# Side-chain replacements in a nanobody directed at acylphosphatase

A protein surface rich in charged side chains is well served by water, and a binder must compensate for every polar group that it covers. The site considered here, on an acylphosphatase from the Terrabacteria group, posed this problem with both signs of charge: a basic helix lay beside strands and a loop bearing acidic, hydroxyl and aliphatic groups. All structures and binding outcomes described here were computed by structure prediction, not measured.

Target sequence: MTHDDTTTRIHVTITGLVQGVGFRYFATTQARRYGITGWAHNRHNGSVEIEAQGQADNLRQFTRQLHKGPRWSNVEHITITEIPALANERTFIVK

Starting nanobody sequence: QVQLVESGGGVVQPGRSLRLSCAASGFTSDNYLMGWYRQAPGKQRELVAYIISGSTIPRYADSVKGRFTISRDNSKNTMYLQMNSLKPEDTAVYYCARLSLTPSDEDYWGQGTQVTVSS

Folding the sequences together gives this model.
Amino acid sequence: MTHDDTTTRIHVTITGLVQGVGFRYFATTQARRYGITGWAHNRHNGSVEIEAQGQADNLRQFTRQLHKGPRWSNVEHITITEIPALANERTFIVK
Amino acid sequence: QVQLVESGGGVVQPGRSLRLSCAASGFTSDNYLMGWYRQAPGKQRELVAYIISGSTIPRYADSVKGRFTISRDNSKNTMYLQMNSLKPEDTAVYYCARLSLTPSDEDYWGQGTQVTVSS
């Protein structure tokens, strides 16, 4: 093995003023920046749900960006839970 | 106030074991990564073993999987890294770290403890 692999997957729930403000597009931009695969989804209760997978240090930077959010958002709370990683996931999509 | 103090490093022959300790105090927040990093001479610091908050299952870099085990003793506020089957490539300064997933919170690092594996 020529490179250490710290692949980690998290489930994220984001509450606040987070729908209708470009949050899922923001998440895809940050995911591309940090090499994150997964998806972002608007829930009926007004929250944004994300599954995100990548190298642990990059995933940490991604989650710090989610706390900031796009310009017109107001992130009130983020819940993060580790979940089992998926094999062969190659993209970050909006669901 | 958060403080991290590592101990337990040393010089050992290949195939032997060491247990590193990280005495930790003042931790109460959610959304953090707690674990061990190492930095070998001339290399970048790398994550070795860690737990993300809310998880009960520790995670390991592939290079140490099956050989290293992270654990905690809450009564002593101490995190441990049991390092078995040590190899020369494990030679590094090992750091205990608590890294925030929240930009408003600070990251905390220990001063490091040297582990040298040589025949």
């Amino acid at each position: 093995m020529t490179h250490d692999d710290t692949t980690t997957r998290i489930h994220v729930t984001i509450t606040g003023l987070v729908q209708g403000v470009g949050f899922r597009y923001f998440a895809t931009t940050q995911a591309r920046r940090y090499g994150i695969t997964g998806w972002a989804h608007n829930r009926h209760n007004g929250s944004v749900e994300i599954e995100a997978q990548g190298q642990a240090d990059n995933l940490r930077q991604f989650t710090r960006q989610l706390h900031k959010g796009p310009r017109w958002s107001n992130v009130e709370h983020i819940t993060i839970t580790e979940i089992p990683a998926l094999a062969n996931e190659r993209t970050f999509i909006v669901k | 106030q958060v403080q991290l103090v590592e101990s337990g490093g040393g010089v050992v022959q290949p195939g032997r074991s060491l247990r590193l300790s990280c005495a930790a105090s003042g931790f109460t927040s959610d959304n953090y990564l707690m674990g061990w990093y190492r930095q070998a001479p001339g290399k970048q610091r790398e994550l070795v073993a860690y737990i993300i908050s809310g998880s009960t299952i520790p995670r390991y870099a592939d290079s140490v999987k099956g050989r290293f085990t992270i654990s905690r003793d809450n009564s002593k506020n101490t995190m441990y890294l049991q390092m078995n089957s040590l190899k020369p490539e494990d030679t590094a300064v090992y750091y205990c770290a608590r890294l925030s997933l929240t930009p408003s919170d600070e990251d905390y690092w220990g001063q490091g403890t040297q582990v040298t594996v040589s025949s």

Residues are numbered sequentially along each chain, without an antibody numbering scheme. Each step modified the template, meaning the best nanobody so far, and was compared with it.

## Step 1: Tyr50 to Leu and Ile57 to Leu

Both replacements lay in the binder's second antigen-binding loop, CDR2. Tyr50 rested against target Thr6 and Ala56 and hydrogen-bonded to Thr8 and the Thr6 backbone, while Ile57 only grazed target Glu82. The pair came out behind in the prediction. No reliable binding geometry emerged, possibly because leucine lacks the tyrosine hydroxyl.

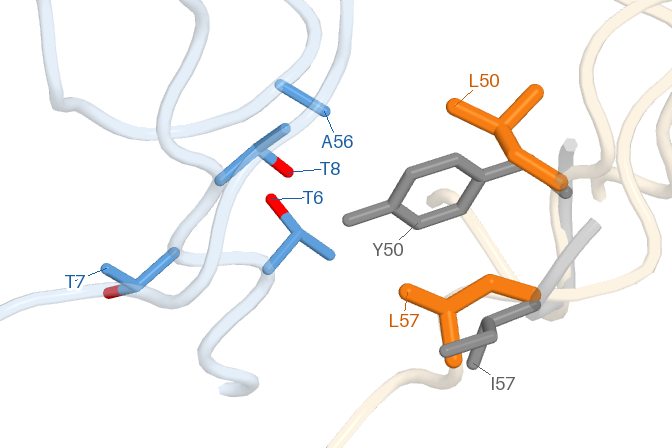
Tyr50 to Leu and Ile57 to Leu overlaid on the template pose, with old side chains gray, new ones orange, and target Thr6, Thr7, Thr8 and Ala56 blue. Each close-up shows one of several predicted models, with close polar atoms joined by dashes; some don't hold up in repeat predictions, and the text doesn't count them.

## Step 2: Leu101 to Ser and Pro103 to Ser

In CDR3, Leu101 contacted target Arg60 and Ile80 and made a backbone hydrogen bond to His67; Pro103 lay against target Arg64 and His67. Replacing both with serine was computed to be unfavorable. The variant could not be placed with confidence, which suggested that at least one position needed its nonpolar surface.

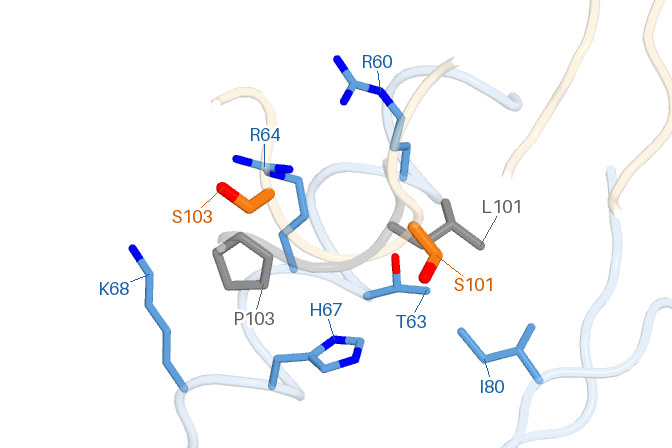
Leu101 to Ser and Pro103 to Ser overlaid on the template pose, near target Arg60, Arg64, His67 and Ile80.

## Step 3: Tyr50 to Leu

Binder Tyr50, the partner of target Thr6, Thr8 and Ala56, was now replaced alone. Leucine was predicted to destabilize the complex, and the docking was again uncertain. This replacement was therefore costly by itself, plausibly through the lost hydrogen bonds.

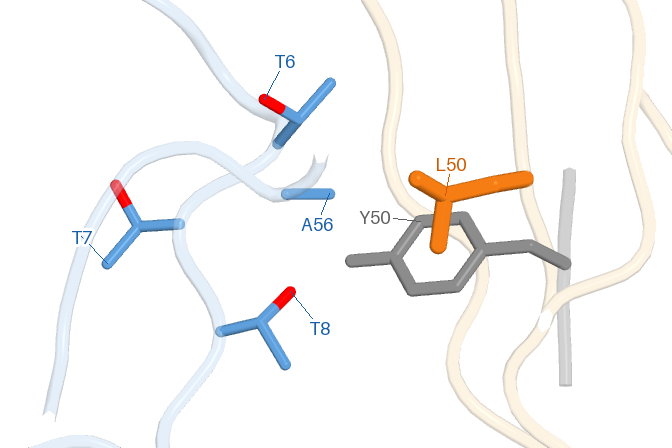
Tyr50 to Leu beside target Thr6, Thr7, Thr8 and Ala56.

## Step 4: Tyr50 to Leu and Pro103 to Leu

The same replacement of Tyr50 was combined with one at Pro103, which touched target Arg64 and His67. This variant came out far ahead in the prediction and became the template.

Leu103 kept the proline's partners, reached target Lys68 and formed a backbone hydrogen bond to His67. Leu50 retained only the contact with target Ala56. Elsewhere, binder Asn31, Leu33 and Arg59 gained packing against target Ile80, Arg60 and Thr6, respectively. Binder Asp62 escaped the like charge of target Asp5, while binder Ser63 lost its hydrogen bonds to target Asp4.

Comparison with step 3 pointed to Leu103 as the source of the gain, at least alongside Leu50. Leucine can lie along the methylene groups of arginine and lysine and, unlike proline, has a backbone NH and more torsional freedom. Either property may have improved the fit to the helix.

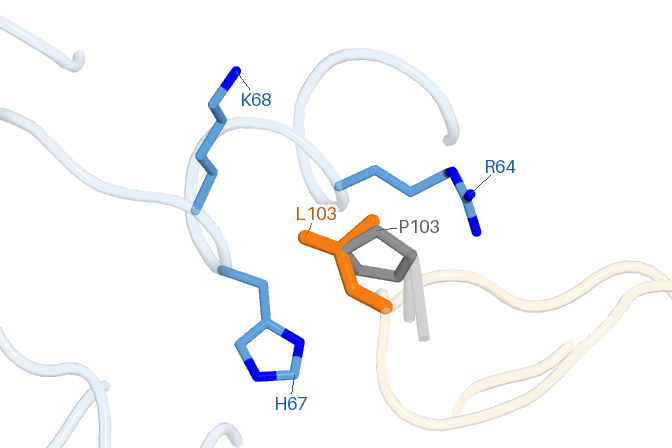
Pro103 to Leu beside target Arg64, His67 and Lys68.

## Step 5: Leu33 to Asp and Leu99 to Arg

Leu33 in CDR1 and Leu99 in CDR3 both leaned on target Arg60. The charged replacements were computed to be strongly unfavorable, and no dependable complex was modelled. Aspartate might have paired with Arg60, but lost packing and a second positive charge nearby probably outweighed any attraction.

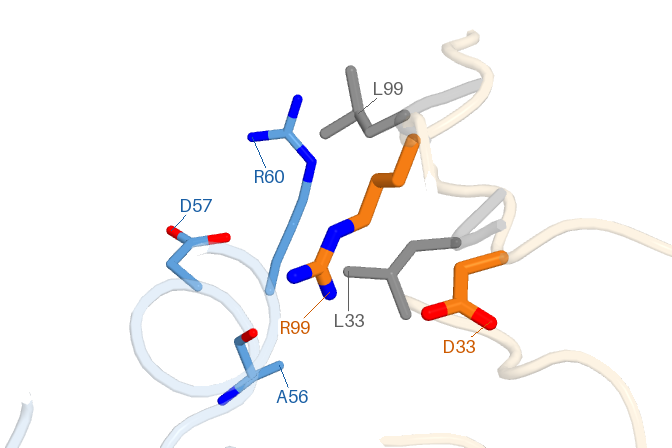
Leu33 to Asp and Leu99 to Arg overlaid on the template pose, near target Ala56, Asp57 and Arg60.

## Step 6: Asn31 to Met and Leu103 to Trp

Asn31 in CDR1 hydrogen-bonded to the backbone of target Ile78 and touched Ile80, while Leu103 spanned target Arg64, His67 and Lys68. The prediction put this variant far behind, with its position unresolved. Either the loss of the amide or the bulk of the indole could have been responsible.

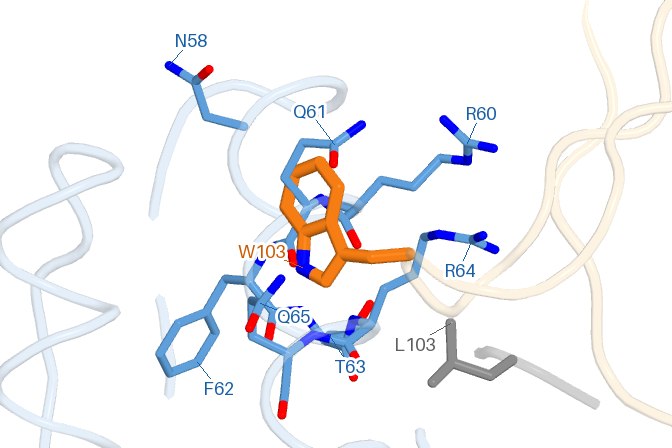
Leu103 to Trp overlaid on the template pose, with target residues including Arg60, Thr63 and Arg64.

## Step 7: Arg59 to Lys

Arg59 in CDR2 formed a salt bridge with target Glu82, lay across Thr6 and Thr8, and hydrogen-bonded to Thr8 and the Thr7 backbone. Lysine was computed to be favorable and was carried forward. It preserved the salt bridge and packing but gave up the hydrogen bonds, so the contacts did not explain the gain.

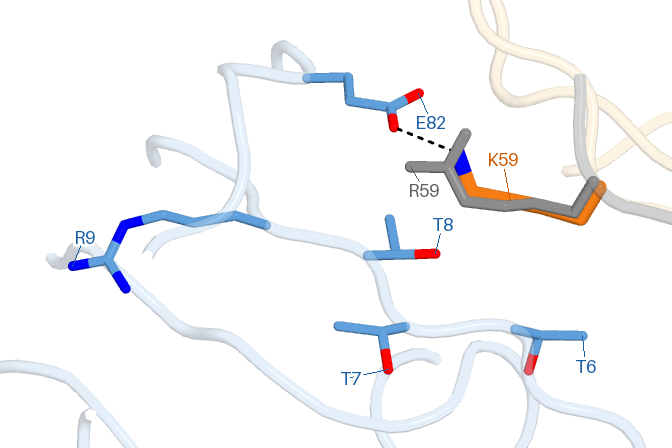
Arg59 to Lys beside target Thr6, Thr7, Thr8 and Glu82.

## Step 8: Lys59 to Thr

Threonine replaced binder Lys59, which touched target Thr6 and Thr8 and paired with Glu82. A large destabilization was predicted, leaving no trustworthy pose. A short, neutral side chain presumably supplied neither the reach nor the charge for that pairing.

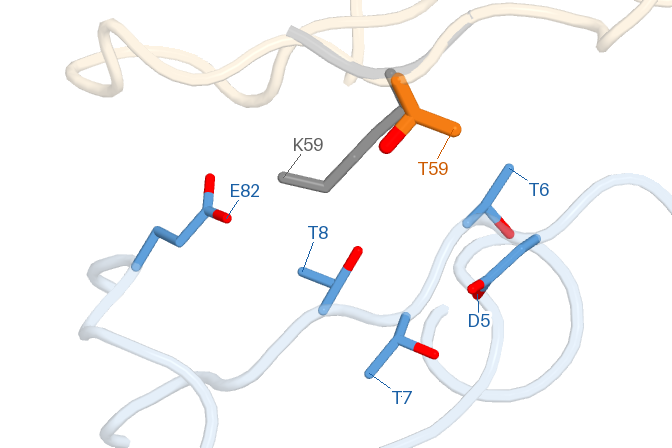
Lys59 to Thr overlaid on the template pose, near target Thr6, Thr8 and Glu82.

## Step 9: Asn31 to Val and Lys59 to Tyr

This step exchanged binder Asn31, bonded to the backbone of target Ile78, and Lys59, paired with target Glu82. The variant came out far behind in the prediction and lacked a settled orientation. Valine has no hydrogen-bonding side chain and tyrosine no positive charge; both losses may have contributed.

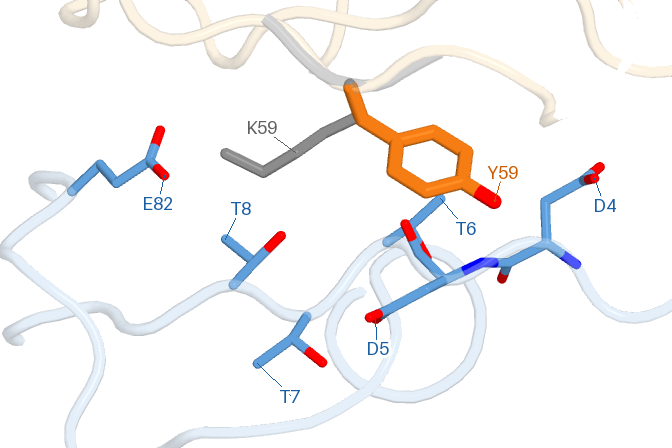
Lys59 to Tyr overlaid on the template pose, near target Asp4, Thr6, Thr8 and Glu82.

## Step 10: Lys59 to Asn

Asparagine took the place of the binder lysine that crossed target Thr6 and Thr8 to meet Glu82. The replacement was computed to be highly unfavorable, and no contacts could be assigned reliably. As with threonine, polarity alone appeared to be no substitute for a long cation.

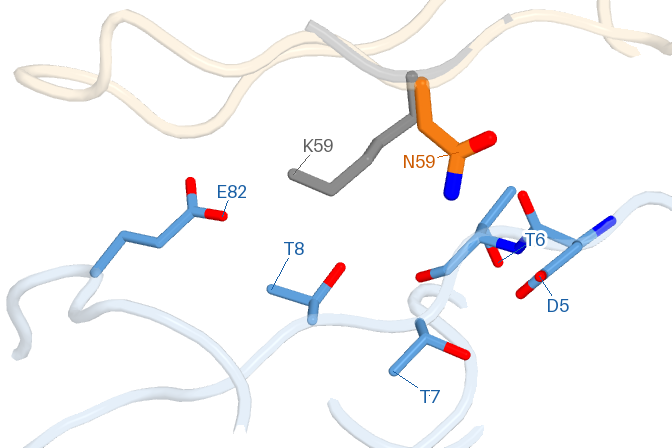
Lys59 to Asn overlaid on the template pose, near target Thr6, Thr8 and Glu82.

## Step 11: Lys59 to Arg and Leu101 to Phe

Binder Lys59 paired with target Glu82, while Leu101 touched target Arg60 and Ile80 and bonded through its backbone to Thr63. Together the replacements came out behind in the prediction.

Arg59 kept the salt bridge and recovered its hydrogen bonds, but lacked the packing on target Thr6 and Thr8. Phe101 kept the leucine's contacts and added packing on target Thr63. Binder Leu47 met target Thr6, and binder Asp62 lost a backbone hydrogen bond to target Asp4. Reversing step 7 may have accounted for the decline, leaving the effect of phenylalanine uncertain.

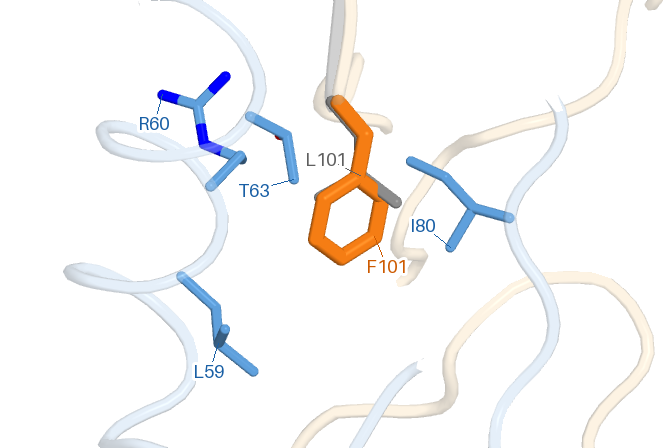
Leu101 to Phe beside target Leu59, Arg60, Thr63 and Ile80.

## Step 12: Leu99 to Asn

Binder Leu99, which rested on target Arg60, was exchanged for a polar residue of similar size. Asparagine was predicted to destabilize the complex severely. No credible arrangement was found, suggesting that this position relied on nonpolar contact despite its charged partner.

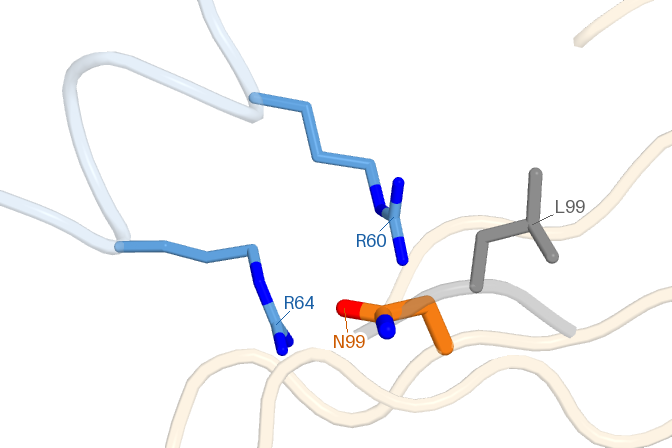
Leu99 to Asn overlaid on the template pose, near target Arg60 and Arg64.

## Step 13: Ser55 to Leu

Ser55 in CDR2 sat against target Glu82 and hydrogen-bonded to it. With leucine there, the design fell far behind in the prediction. Leu55 scarcely reached the glutamate, although binder Ile52 now pressed against it. The likely cost was placing hydrocarbon beside a carboxylate while removing its hydrogen-bond donor.

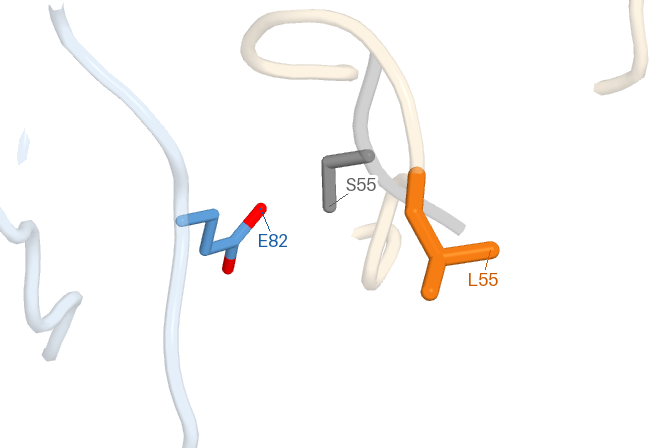
Ser55 to Leu beside target Glu82.

## Step 14: Ser55 to Tyr and Lys59 to Tyr

Binder Ser55 and Lys59, the polar partners of target Glu82, both became tyrosine. The computed effect was strongly unfavorable, and the binding mode was undefined. Hydroxyls on large, neutral rings probably could not reproduce the close hydrogen bond and salt bridge.

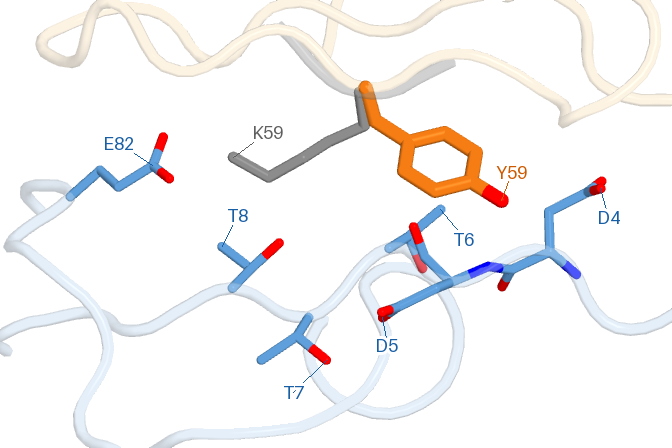
Lys59 to Tyr overlaid on the template pose, with target Thr6, Thr7, Thr8 and Glu82.

## Step 15: Met34 to Asp and Ile52 to Leu

Met34 in CDR1 had no persistent contact with the target, and Ile52 in CDR2 only brushed target Thr8, Ile10 and Glu82. The pair was predicted to stabilize the complex, and both entered the template.

Neither position changed its contacts, but neighboring binder Leu33 gained packing on target Ala56. A small adjustment of the loops was possible, although the contacts offered no clear explanation and neither replacement could be credited separately.

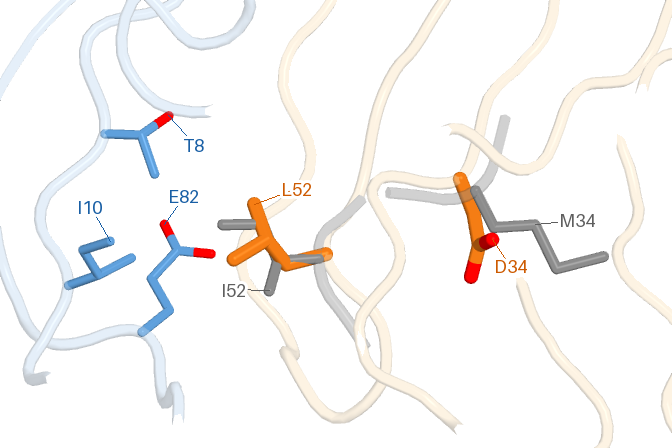
Ile52 to Leu and Met34 to Asp, with target Thr8, Ile10 and Glu82.

## Step 16: Lys59 to Arg and Leu103 to Asp

Binder Lys59 engaged target Thr6, Thr8 and Glu82, and Leu103 covered target Arg64, His67 and Lys68. The double replacement came out far behind in the prediction, with no convincing placement. Because Arg59 had been compatible with defined complexes earlier, aspartate was the likelier cause, perhaps through lost nonpolar contact.

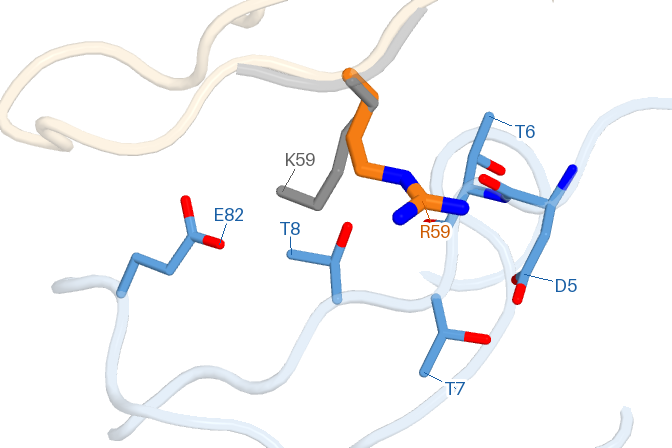
Lys59 to Arg overlaid on the template pose, near target Thr6, Thr8 and Glu82.

## Step 17: Leu103 to Glu

Here the sole replacement was at binder Leu103, which lay over target Arg64, His67 and Lys68. Glutamate was computed to be very unfavorable. It touched only Lys68, formed no salt bridge and lost the backbone hydrogen bond to His67. An exposed, hydrated carboxylate apparently offered this basic patch less than leucine did.

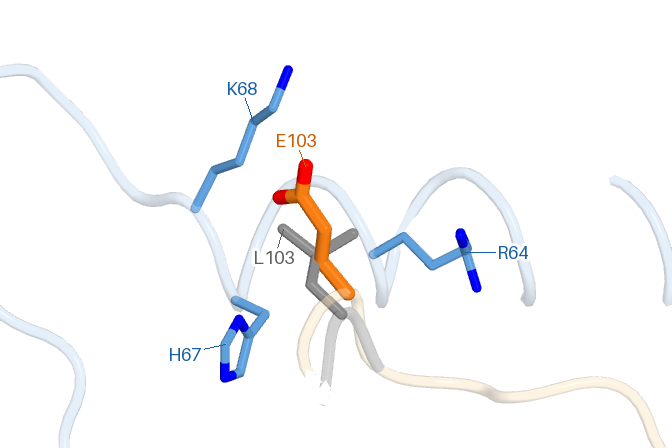
Leu103 to Glu beside target Arg64, His67 and Lys68.

## Step 18: Asp34 to Met and Leu103 to Pro

Starting residues were restored at binder Asp34, which made no lasting target contact, and Leu103, which spanned target Arg64, His67 and Lys68. The prediction placed this variant behind the template.

Pro103 touched the same residues but lacked the backbone hydrogen bond to His67. Binder Leu101 shifted its own backbone bond from target Thr63 to His67 and traded packing on Ile80 for Thr63, while binder Ser100 gained a backbone bond to target Arg64. This was consistent with proline reshaping CDR3, although Met34 may have shared the cost.

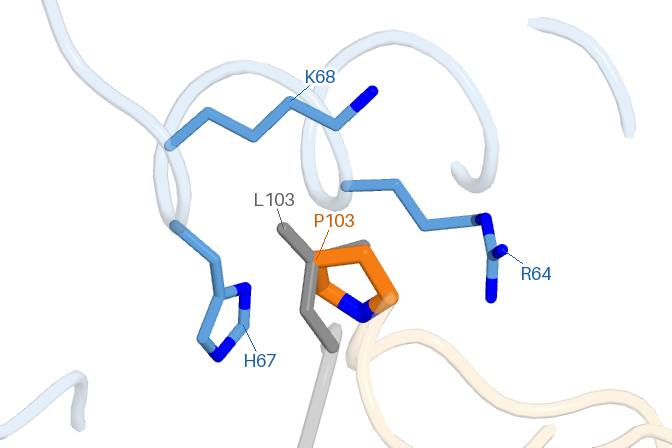
Leu103 to Pro beside target Arg64, His67 and Lys68.

## The resulting design

The best design was that of step 15, which came out far ahead of the starting nanobody in the prediction. It carried Met34 to Asp, Tyr50 to Leu, Ile52 to Leu, Arg59 to Lys and Pro103 to Leu.

Final sequence: QVQLVESGGGVVQPGRSLRLSCAASGFTSDNYLDGWYRQAPGKQRELVALILSGSTIPKYADSVKGRFTISRDNSKNTMYLQMNSLKPEDTAVYYCARLSLTLSDEDYWGQGTQVTVSS

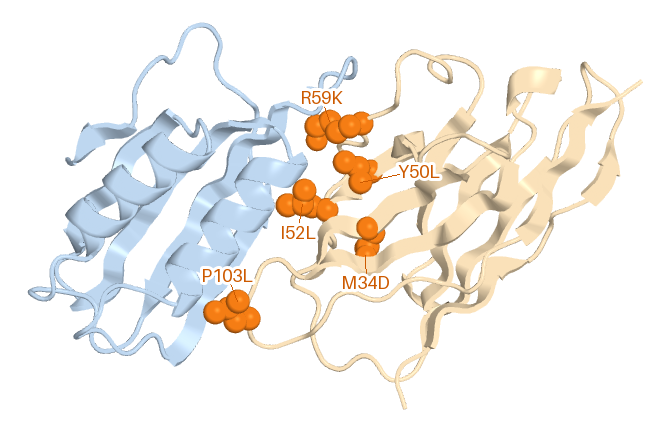
The whole final complex, with the target pale blue, the binder pale orange and side chains that differ from the start as orange spheres.

## What the predictions favored at this site

Along the basic helix, the predictions favored aliphatic side chains supported by backbone hydrogen bonds. Binder Leu99 and Leu101 lay against target Arg60, with Leu101 also reaching Ile80, and binder Leu103 covered target Arg64, His67 and Lys68. The backbone of binder residues 100 to 103 bonded to the helix, and binder Asp107, never varied, formed a salt bridge with target Arg60.

Around target Glu82, they favored polar partners: a small hydrogen-bond donor at binder position 55 and a long cation at 59, with lysine ahead of arginine. Support for binder Asp34, Leu50 and Leu52 was less direct, since each was adopted in a pair and Leu50 alone was computed to be unfavorable.

The predictions argued against neutral residues at binder position 59, bulky ones at 55, and polar or charged ones at 99 and 103, even where charges looked complementary. Variants carrying Trp103, Asp33, Ser101 or Phe101, or lacking Asn31, also fell behind, although these replacements were tested only in combination. Overall, the favored binder met the helix with leucines and the strand glutamate with a hydroxyl and a positive charge.